The target is a DUF2922 domain-containing protein from Clostridium.

Target sequence: MEYTLAMNFLTESGLKTTLSVSGVKTSLTKDEVNALMDIVISKNIFETNSGDLVKKAGAQLTQRQVTKFDVA

Starting nanobody, numbered sequentially: QVQLVESGGGSVQAGGSLRLSCAASGKTDSIVIMGWFRQAPGKEREGVAALSIRRGRTYYADSVKGRFTVSLDNAKNTVYLQMNSLKPEDTALYYCAALRLLSGSPDEIDLELYWGQGTQVTVSA

The predicted pose of the binder on its target:
């Protein structure tokens, strides 16, 4: 079972940038997502052409499940 | 593909020290962050420490600041967690994690998270 976390940020110039993380093995709580986004901003981990990520602009967690049917 | 292999776990008395290692192999050139998580019995997994590979930035959970140090050996693609002044509440299964950049554009950065198998740390009173 796999989750993808999409985190939306605003850059210093006001443009929107999305960080998408795949390979997440477990569901995440709102508090965990908030903490992760705060770390991304406070530690200035990613630099973009539009400047640093400075504001949280939303997040979503998507679960993908595949059911295969053996049809004859 | 990235493979992560942890080592260095074990048992120690309170006040002691351990050093965990996590060696990365595979497509390591695109790894941007490496770090450590832990999960104690009956608790949720929590972040412990992380290091941004190219920017050299570090993060520590409040519960470990001043006691744990994360570091990197770039030549070996290995991240270390030096754990000093260990307490019984540090007892947990410690996981290495790596975040690999798959693609990046001005408006979208795609990353993939990889996990190790974990190494047990047990701290006796």

All structures and effects on binding described here come from computational prediction, not laboratory measurement.

## Round 1: Three CDR3 positions

The binder receives p.Pro106Asp, p.Glu108Leu and p.Glu112His. Pro106 hydrogen-bonds through its backbone to target Thr17, Glu108 grazes target Thr18 and Ser20, and Glu112 grazes target Ser22.

The variant's predicted grip tightens, and it becomes the working design. Asp106 adds a hydrogen bond to target Asn49, Leu108 packs against Thr18, and His112 packs against and hydrogen-bonds to Ser22. Any of these closer fits could explain the gain.

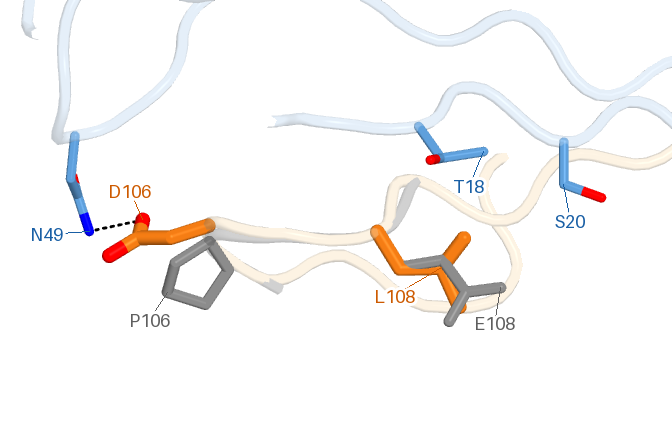
Binder changes p.Pro106Asp and p.Glu108Leu near target Thr18, Ser20 and Asn49, with old side chains gray, new ones orange and target residues blue. These views use one predicted model apiece and draw its polar contacts as dashes; a bond that most other predictions lack is treated as absent in the text.

## Round 2: Positions 52 and 107

Next come p.Ser52Leu in CDR2 and p.Asp107Tyr in CDR3. Ser52 has no lasting contact, while Asp107 pairs backbone to backbone with target Thr18.

With both in place, predicted binding is stronger, and both join the working design. Leu52 reaches target Ile45, and Tyr107 keeps the backbone pairing. Added hydrophobic contact plausibly helps, though neither change is tested alone.

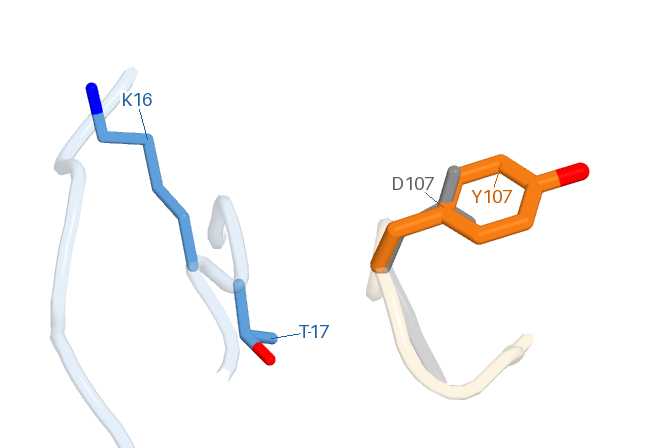
Change p.Asp107Tyr beside target Lys16 and Thr17.

## Round 3: Positions 107 and 109

This round combines p.Tyr107Pro and p.Ile109Leu. Both original residues bond to the target's backbone at Thr18; Ile109 also pairs with Ser20 and packs against Thr17 and Leu19.

If tested, the variant should fall behind the working design, so it is dropped. The pairing survives, but Leu109 loses the packing, and binder Asp106 loses its bond to target Thr17. Proline's rigid ring may distort the loop.

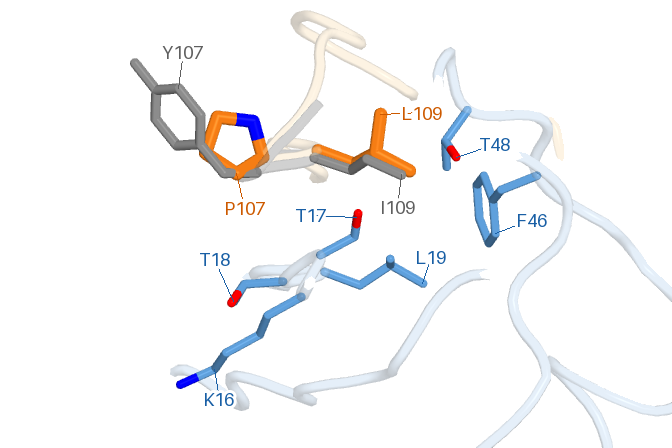
Changes p.Tyr107Pro and p.Ile109Leu near target Thr17, Thr18 and Leu19.

## Round 4: Positions 33 and 113

The changes are p.Ile33Leu in CDR1 and p.Leu113Gly in CDR3. Ile33 brushes target Ile45, and Leu113 bonds to the backbone of target Ser22.

The pair appears detrimental to predicted binding and is discarded. Leu33 makes no stable contact. Gly113 keeps its backbone bond, but binder His112 loses its hydrogen bond to Ser22 and binder Trp115 leaves target Lys25. Glycine's flexibility may loosen this stretch.

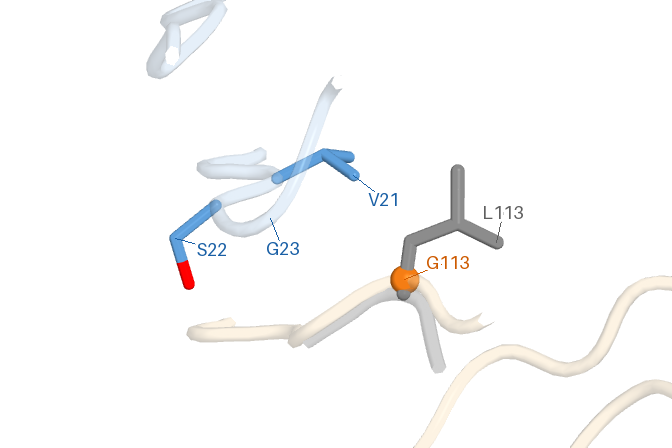
Change p.Leu113Gly beside target Val21, Ser22 and Gly23.

## Round 5: Positions 53, 107 and 109

Here p.Ile53Thr in CDR2 accompanies p.Tyr107Pro and p.Ile109Leu. Ile53 has no regular target partner, while Tyr107 and Ile109 lie along the target strand around Thr18.

The variant is predicted to associate less readily than the working design and is set aside. Thr53 gains no contact. Leu109 now packs against target Leu19 and Phe46, yet binder Asp106 again loses its Thr17 bond, which casts suspicion on the proline. Binder Arg55 also loses its salt bridge to target Glu47.

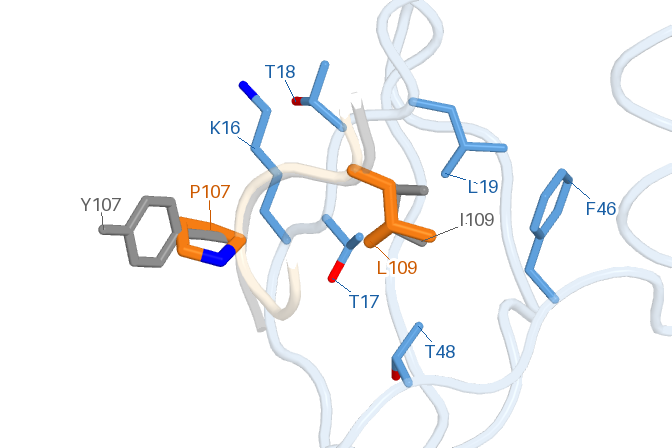
Changes p.Tyr107Pro and p.Ile109Leu near target Thr18, Leu19 and Phe46.

## Round 6: Position 57

The single change p.Arg57Trp replaces a CDR2 arginine that hydrogen-bonds to the backbone of target Lys43.

The modelled grip tightens, and Trp57 enters the working design. It packs against Ile39 and Lys43 on a target helix. Its broad ring probably covers the isoleucine and the lysine's hydrocarbon stem, while removing a positive charge near that lysine.

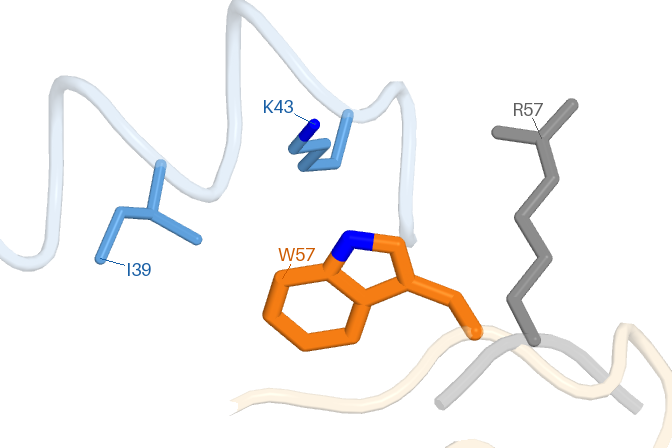
Change p.Arg57Trp beside target Ile39 and Lys43.

## Round 7: Positions 32, 109 and 110

This variant carries p.Val32Tyr in CDR1, p.Ile109Leu and p.Asp110Arg. Val32 grazes target Phe46, Ile109 packs against target Thr17, Leu19 and Phe46, and Asp110 skims target Ser20.

With these in place, predicted binding is about the same, and the working design stands. Tyr32 packs against Phe46, Leu109 keeps Leu19 and Phe46, and Arg110 stays peripheral. The changes may be individually neutral or may offset one another.

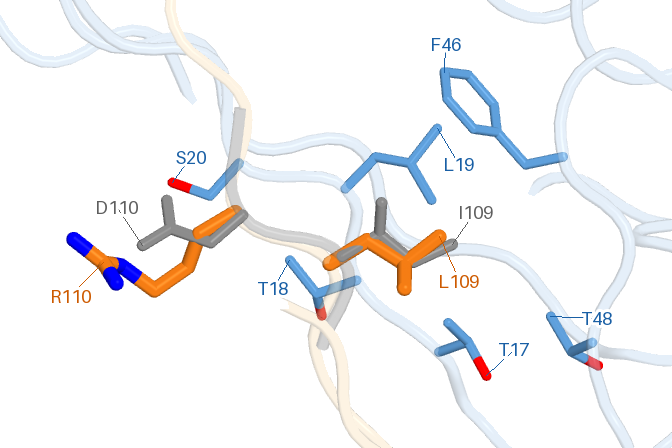
Changes p.Ile109Leu and p.Asp110Arg near target Leu19, Ser20 and Phe46.

## Round 8: Position 111

The change is p.Leu111Glu. In CDR3, Leu111 pairs with the backbone of target Ser20 and Ser22 and packs against target Val21 and Phe46.

If tested, this variant should land far behind the working design, and it is rejected. No reliable bound arrangement emerges. The likely cause is a charged carboxylate forced against hydrophobic side chains, where nothing compensates for the water it sheds.

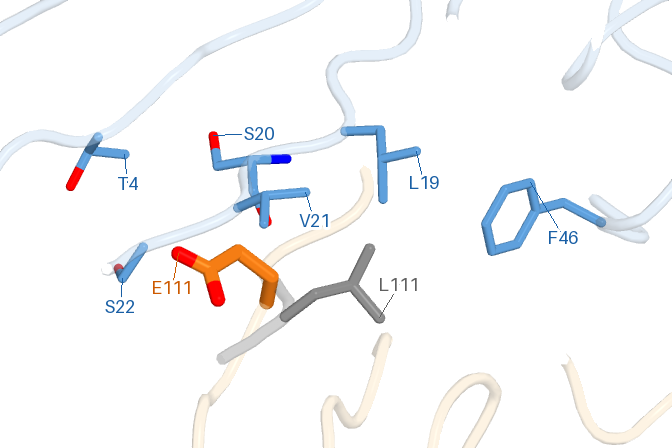
Change p.Leu111Glu near target Leu19, Val21 and Phe46.

## Round 9: Position 109

Now p.Ile109Leu is tried alone, replacing the isoleucine that rests against target Thr17, Leu19 and Phe46.

It appears inconsequential for predicted binding and is not kept. Leu109 gives up Thr17 but holds the other two contacts and the backbone pairing. Either isomer seems to suit this patch, pointing further toward proline as the problem in rounds 3 and 5.

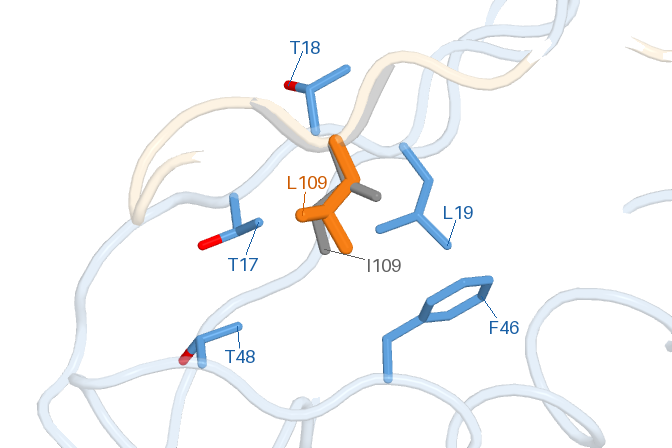
Change p.Ile109Leu near target Thr17, Leu19 and Phe46.

## Round 10: Positions 107 and 109

Here p.Tyr107Asn joins p.Ile109Leu. Besides its backbone bond, Tyr107 touches target Leu15 in the working design; Ile109 sits against target Thr17, Leu19 and Phe46.

The variant is expected to associate as readily as the working design, which stays. Asn107 loses Leu15 but still pairs with target Thr18, and Leu109 behaves as before. The aromatic ring therefore seems dispensable.

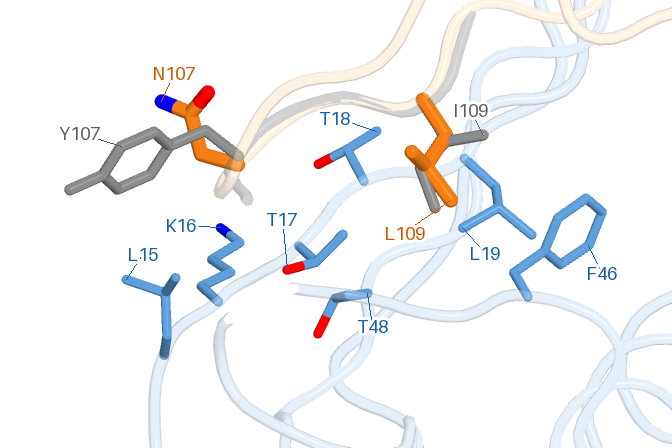
Changes p.Tyr107Asn and p.Ile109Leu near target Leu15, Thr18 and Leu19.

## Round 11: Positions 108 and 111

This round pairs p.Leu108Phe with p.Leu111Glu. Leu108 rests on target Thr18, and Leu111 on target Val21 and Phe46.

The predicted grip loosens sharply, and the variant is discarded. Its placement on the target is too uncertain to read contacts. Glu111 alone has the same effect, so the phenylalanine cannot be judged.

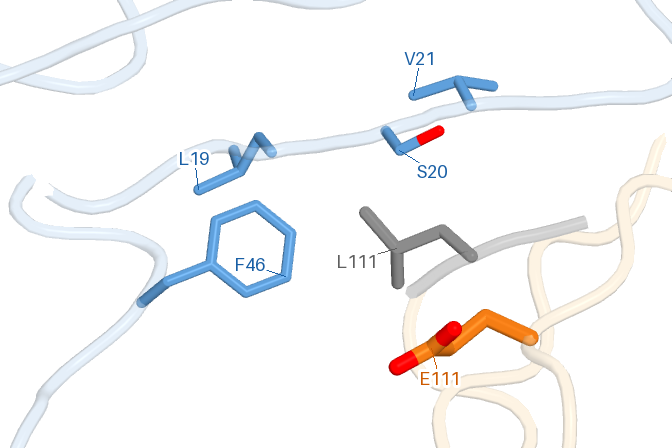
Change p.Leu111Glu near target Val21 and Phe46, with the variant overlaid on the working design's pose.

## Round 12: Positions 106 and 109

The changes are p.Asp106Gly and p.Ile109Arg. Asp106 contacts target Leu15, Thr17 and Asn49, while Ile109 covers target Thr17, Leu19 and Phe46.

With both in place, computed binding is weaker, so neither is kept. Gly106 retains only the backbone bond to Thr17. Arg109 keeps its pairing and Leu19 and bonds to the backbone of target Glu47, but loses Thr17 and Phe46. Lost packing at either position could be responsible, as could charge on a hydrophobic patch.

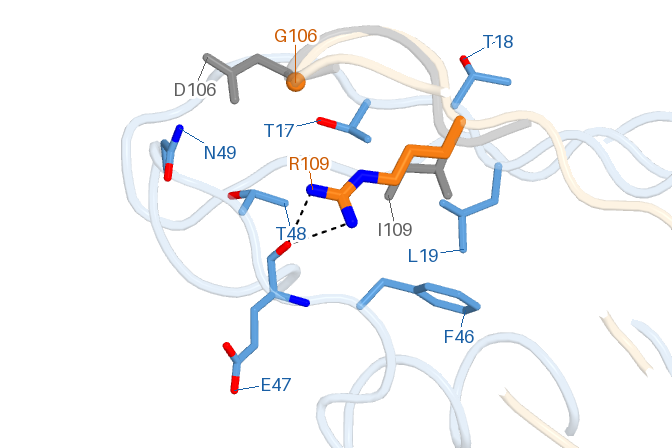
Changes p.Asp106Gly and p.Ile109Arg near target Leu19, Phe46, Glu47 and Asn49.

## Round 13: Positions 57, 107 and 112

Three starting residues return through p.Trp57Arg, p.Tyr107Asp and p.His112Glu. Trp57 covers target Ile39 and Lys43, Tyr107 touches target Leu15, and His112 hydrogen-bonds to target Ser22.

If tested, the variant should trail the working design by a wide margin, so it is dropped. Arg57 only grazes Lys43, Asp107 loses Leu15, and Glu112 touches Ser22 without the hydrogen bond. Round 6 suggests that losing tryptophan explains at least part of the decline.

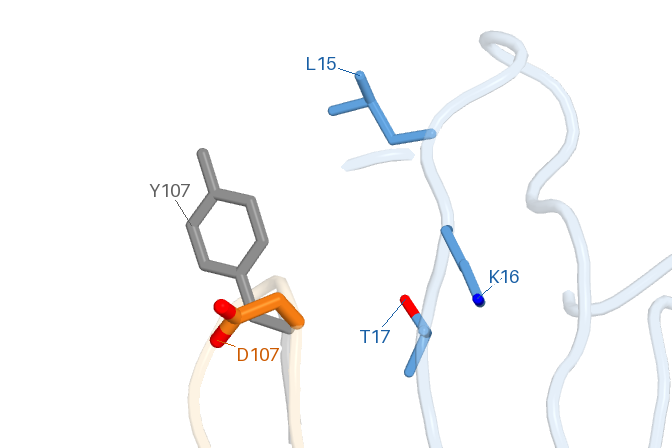
Change p.Tyr107Asp near target Leu15, Lys16 and Thr17.

## Round 14: Position 32

On its own, p.Val32Tyr enlarges a residue that only brushes target Phe46.

The change appears neutral for predicted binding and is not adopted. Tyr32 does pack against Phe46, but perhaps adds little because binder Ile109 and Leu111 already contact that ring.

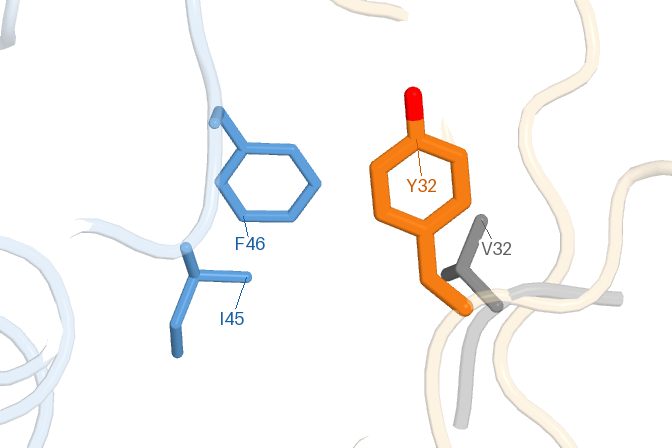
Change p.Val32Tyr beside target Ile45 and Phe46.

## Round 15: Positions 106 and 109

This variant combines p.Asp106Glu and p.Ile109Phe. Asp106 touches target Leu15, Thr17 and Asn49, and Ile109 meets target Thr17, Leu19 and Phe46.

It is predicted to associate about as readily as the working design, which is retained. Glu106 trades Asn49 for a hydrogen bond to target Ser50, and Phe109 adds target Thr48 to the existing contacts. Both sites seem to accept larger residues of similar chemistry.

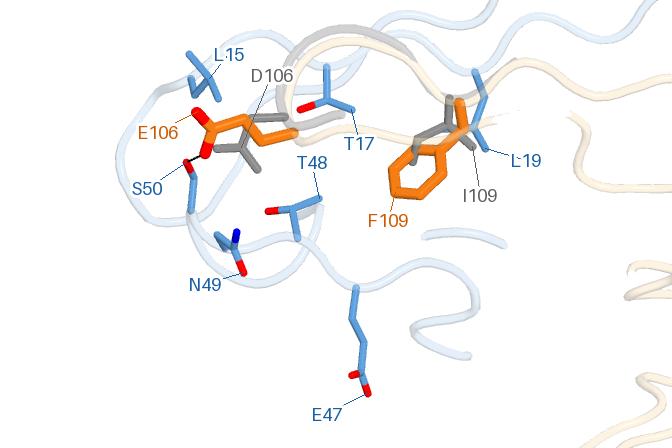
Changes p.Asp106Glu and p.Ile109Phe near target Leu19, Thr48 and Ser50.

## Round 16: Position 108

The change p.Leu108Arg replaces the leucine lying against target Thr18.

The modelled grip neither tightens nor loosens, so leucine stays. Arg108 exchanges that packing for a hydrogen bond to target Ser20. This face of the strand presents small polar side chains, which may explain why either works.

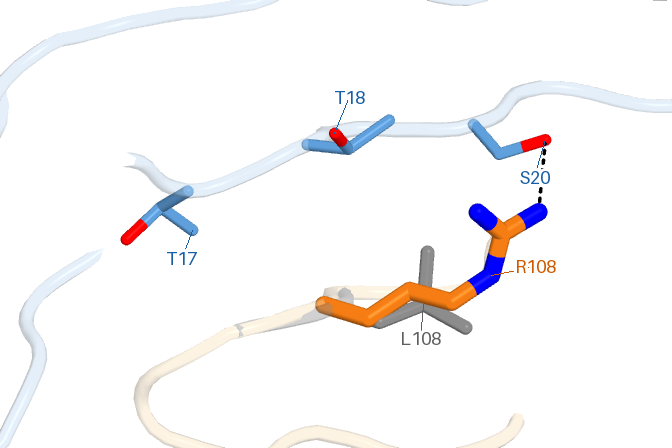
Change p.Leu108Arg near target Thr18 and Ser20.

## Round 17: Positions 32, 33 and 52

Here p.Val32Ala, p.Ile33Arg and p.Leu52Ile come together. Val32 skims target Phe46, Ile33 skims target Ile45, and Leu52 packs against Ile45.

With all three in place, predicted binding is far weaker, and the variant is rejected. The model finds no dependable way to dock it. Arginine beside hydrophobic Ile45 is a plausible cause, but no variant isolates it.

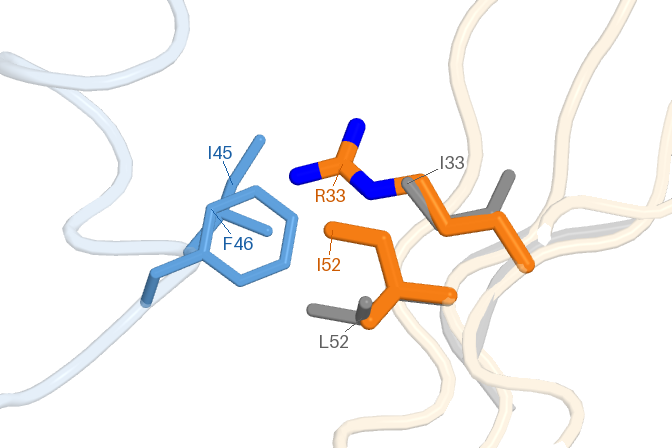
Changes p.Ile33Arg and p.Leu52Ile near target Ile45 and Phe46, with the variant overlaid on the working design's pose.

## Round 18: Position 110

The change p.Asp110Arg reverses the charge of a residue that just reaches target Ser20.

If tested, it should come out level with the working design, and it is not kept. Arg110 makes equally little contact, suggesting that charge matters little here.

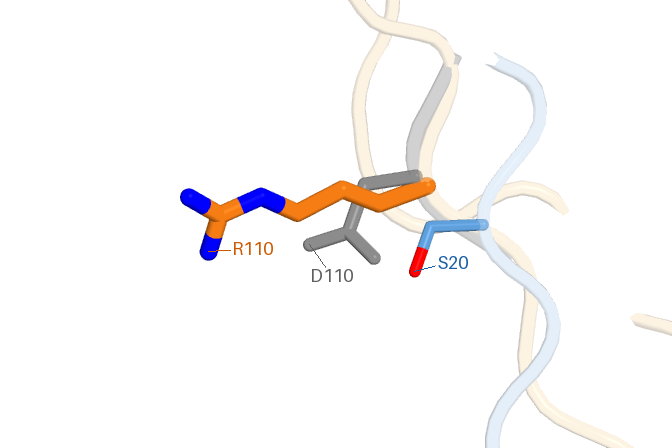
Change p.Asp110Arg beside target Ser20.

## What the predictions favor

The best design is the one from round 6, carrying p.Ser52Leu, p.Arg57Trp, p.Pro106Asp, p.Asp107Tyr, p.Glu108Leu and p.Glu112His. It is predicted to bind far better than the starting nanobody, with a confidently modelled interface.

Its sequence: QVQLVESGGGSVQAGGSLRLSCAASGKTDSIVIMGWFRQAPGKEREGVAALLIRRGWTYYADSVKGRFTVSLDNAKNTVYLQMNSLKPEDTALYYCAALRLLSGSDYLIDLHLYWGQGTQVTVSA

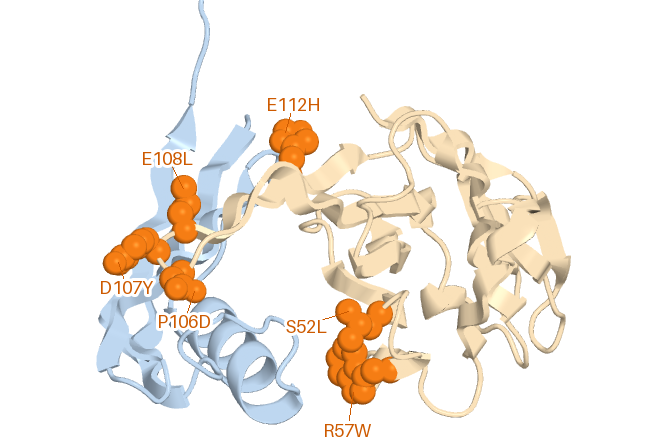
The final complex, with the target pale blue, the binder pale orange and side chains that differ from the start as orange spheres.

The predictions favor a CDR3 that runs alongside the target strand, with binder positions 107, 109, 111 and 113 pairing with the backbone at target Thr18, Ser20 and Ser22. Two of these also supply hydrophobic side chains: leucine at 111 against target Val21 and Phe46, and isoleucine, leucine or phenylalanine at 109 against target Leu19 and Phe46.

In CDR2, tryptophan at 57, covering target Ile39 and Lys43, is the only single change shown to improve predicted binding. Binder Leu52 against target Ile45, Asp106 near target Asn49 and His112 at target Ser22 belong to favorable combinations, while binder Arg55 forms a salt bridge with target Glu47. There is more latitude elsewhere in the binder: valine or tyrosine at 32, tyrosine or asparagine at 107, leucine or arginine at 108, and either charge at 110.

The clearest thing to avoid is glutamate at binder position 111. Proline at 107, glycine at 106 or 113, and arginine at 33 or 109 are also suspect, though each appears only alongside other changes.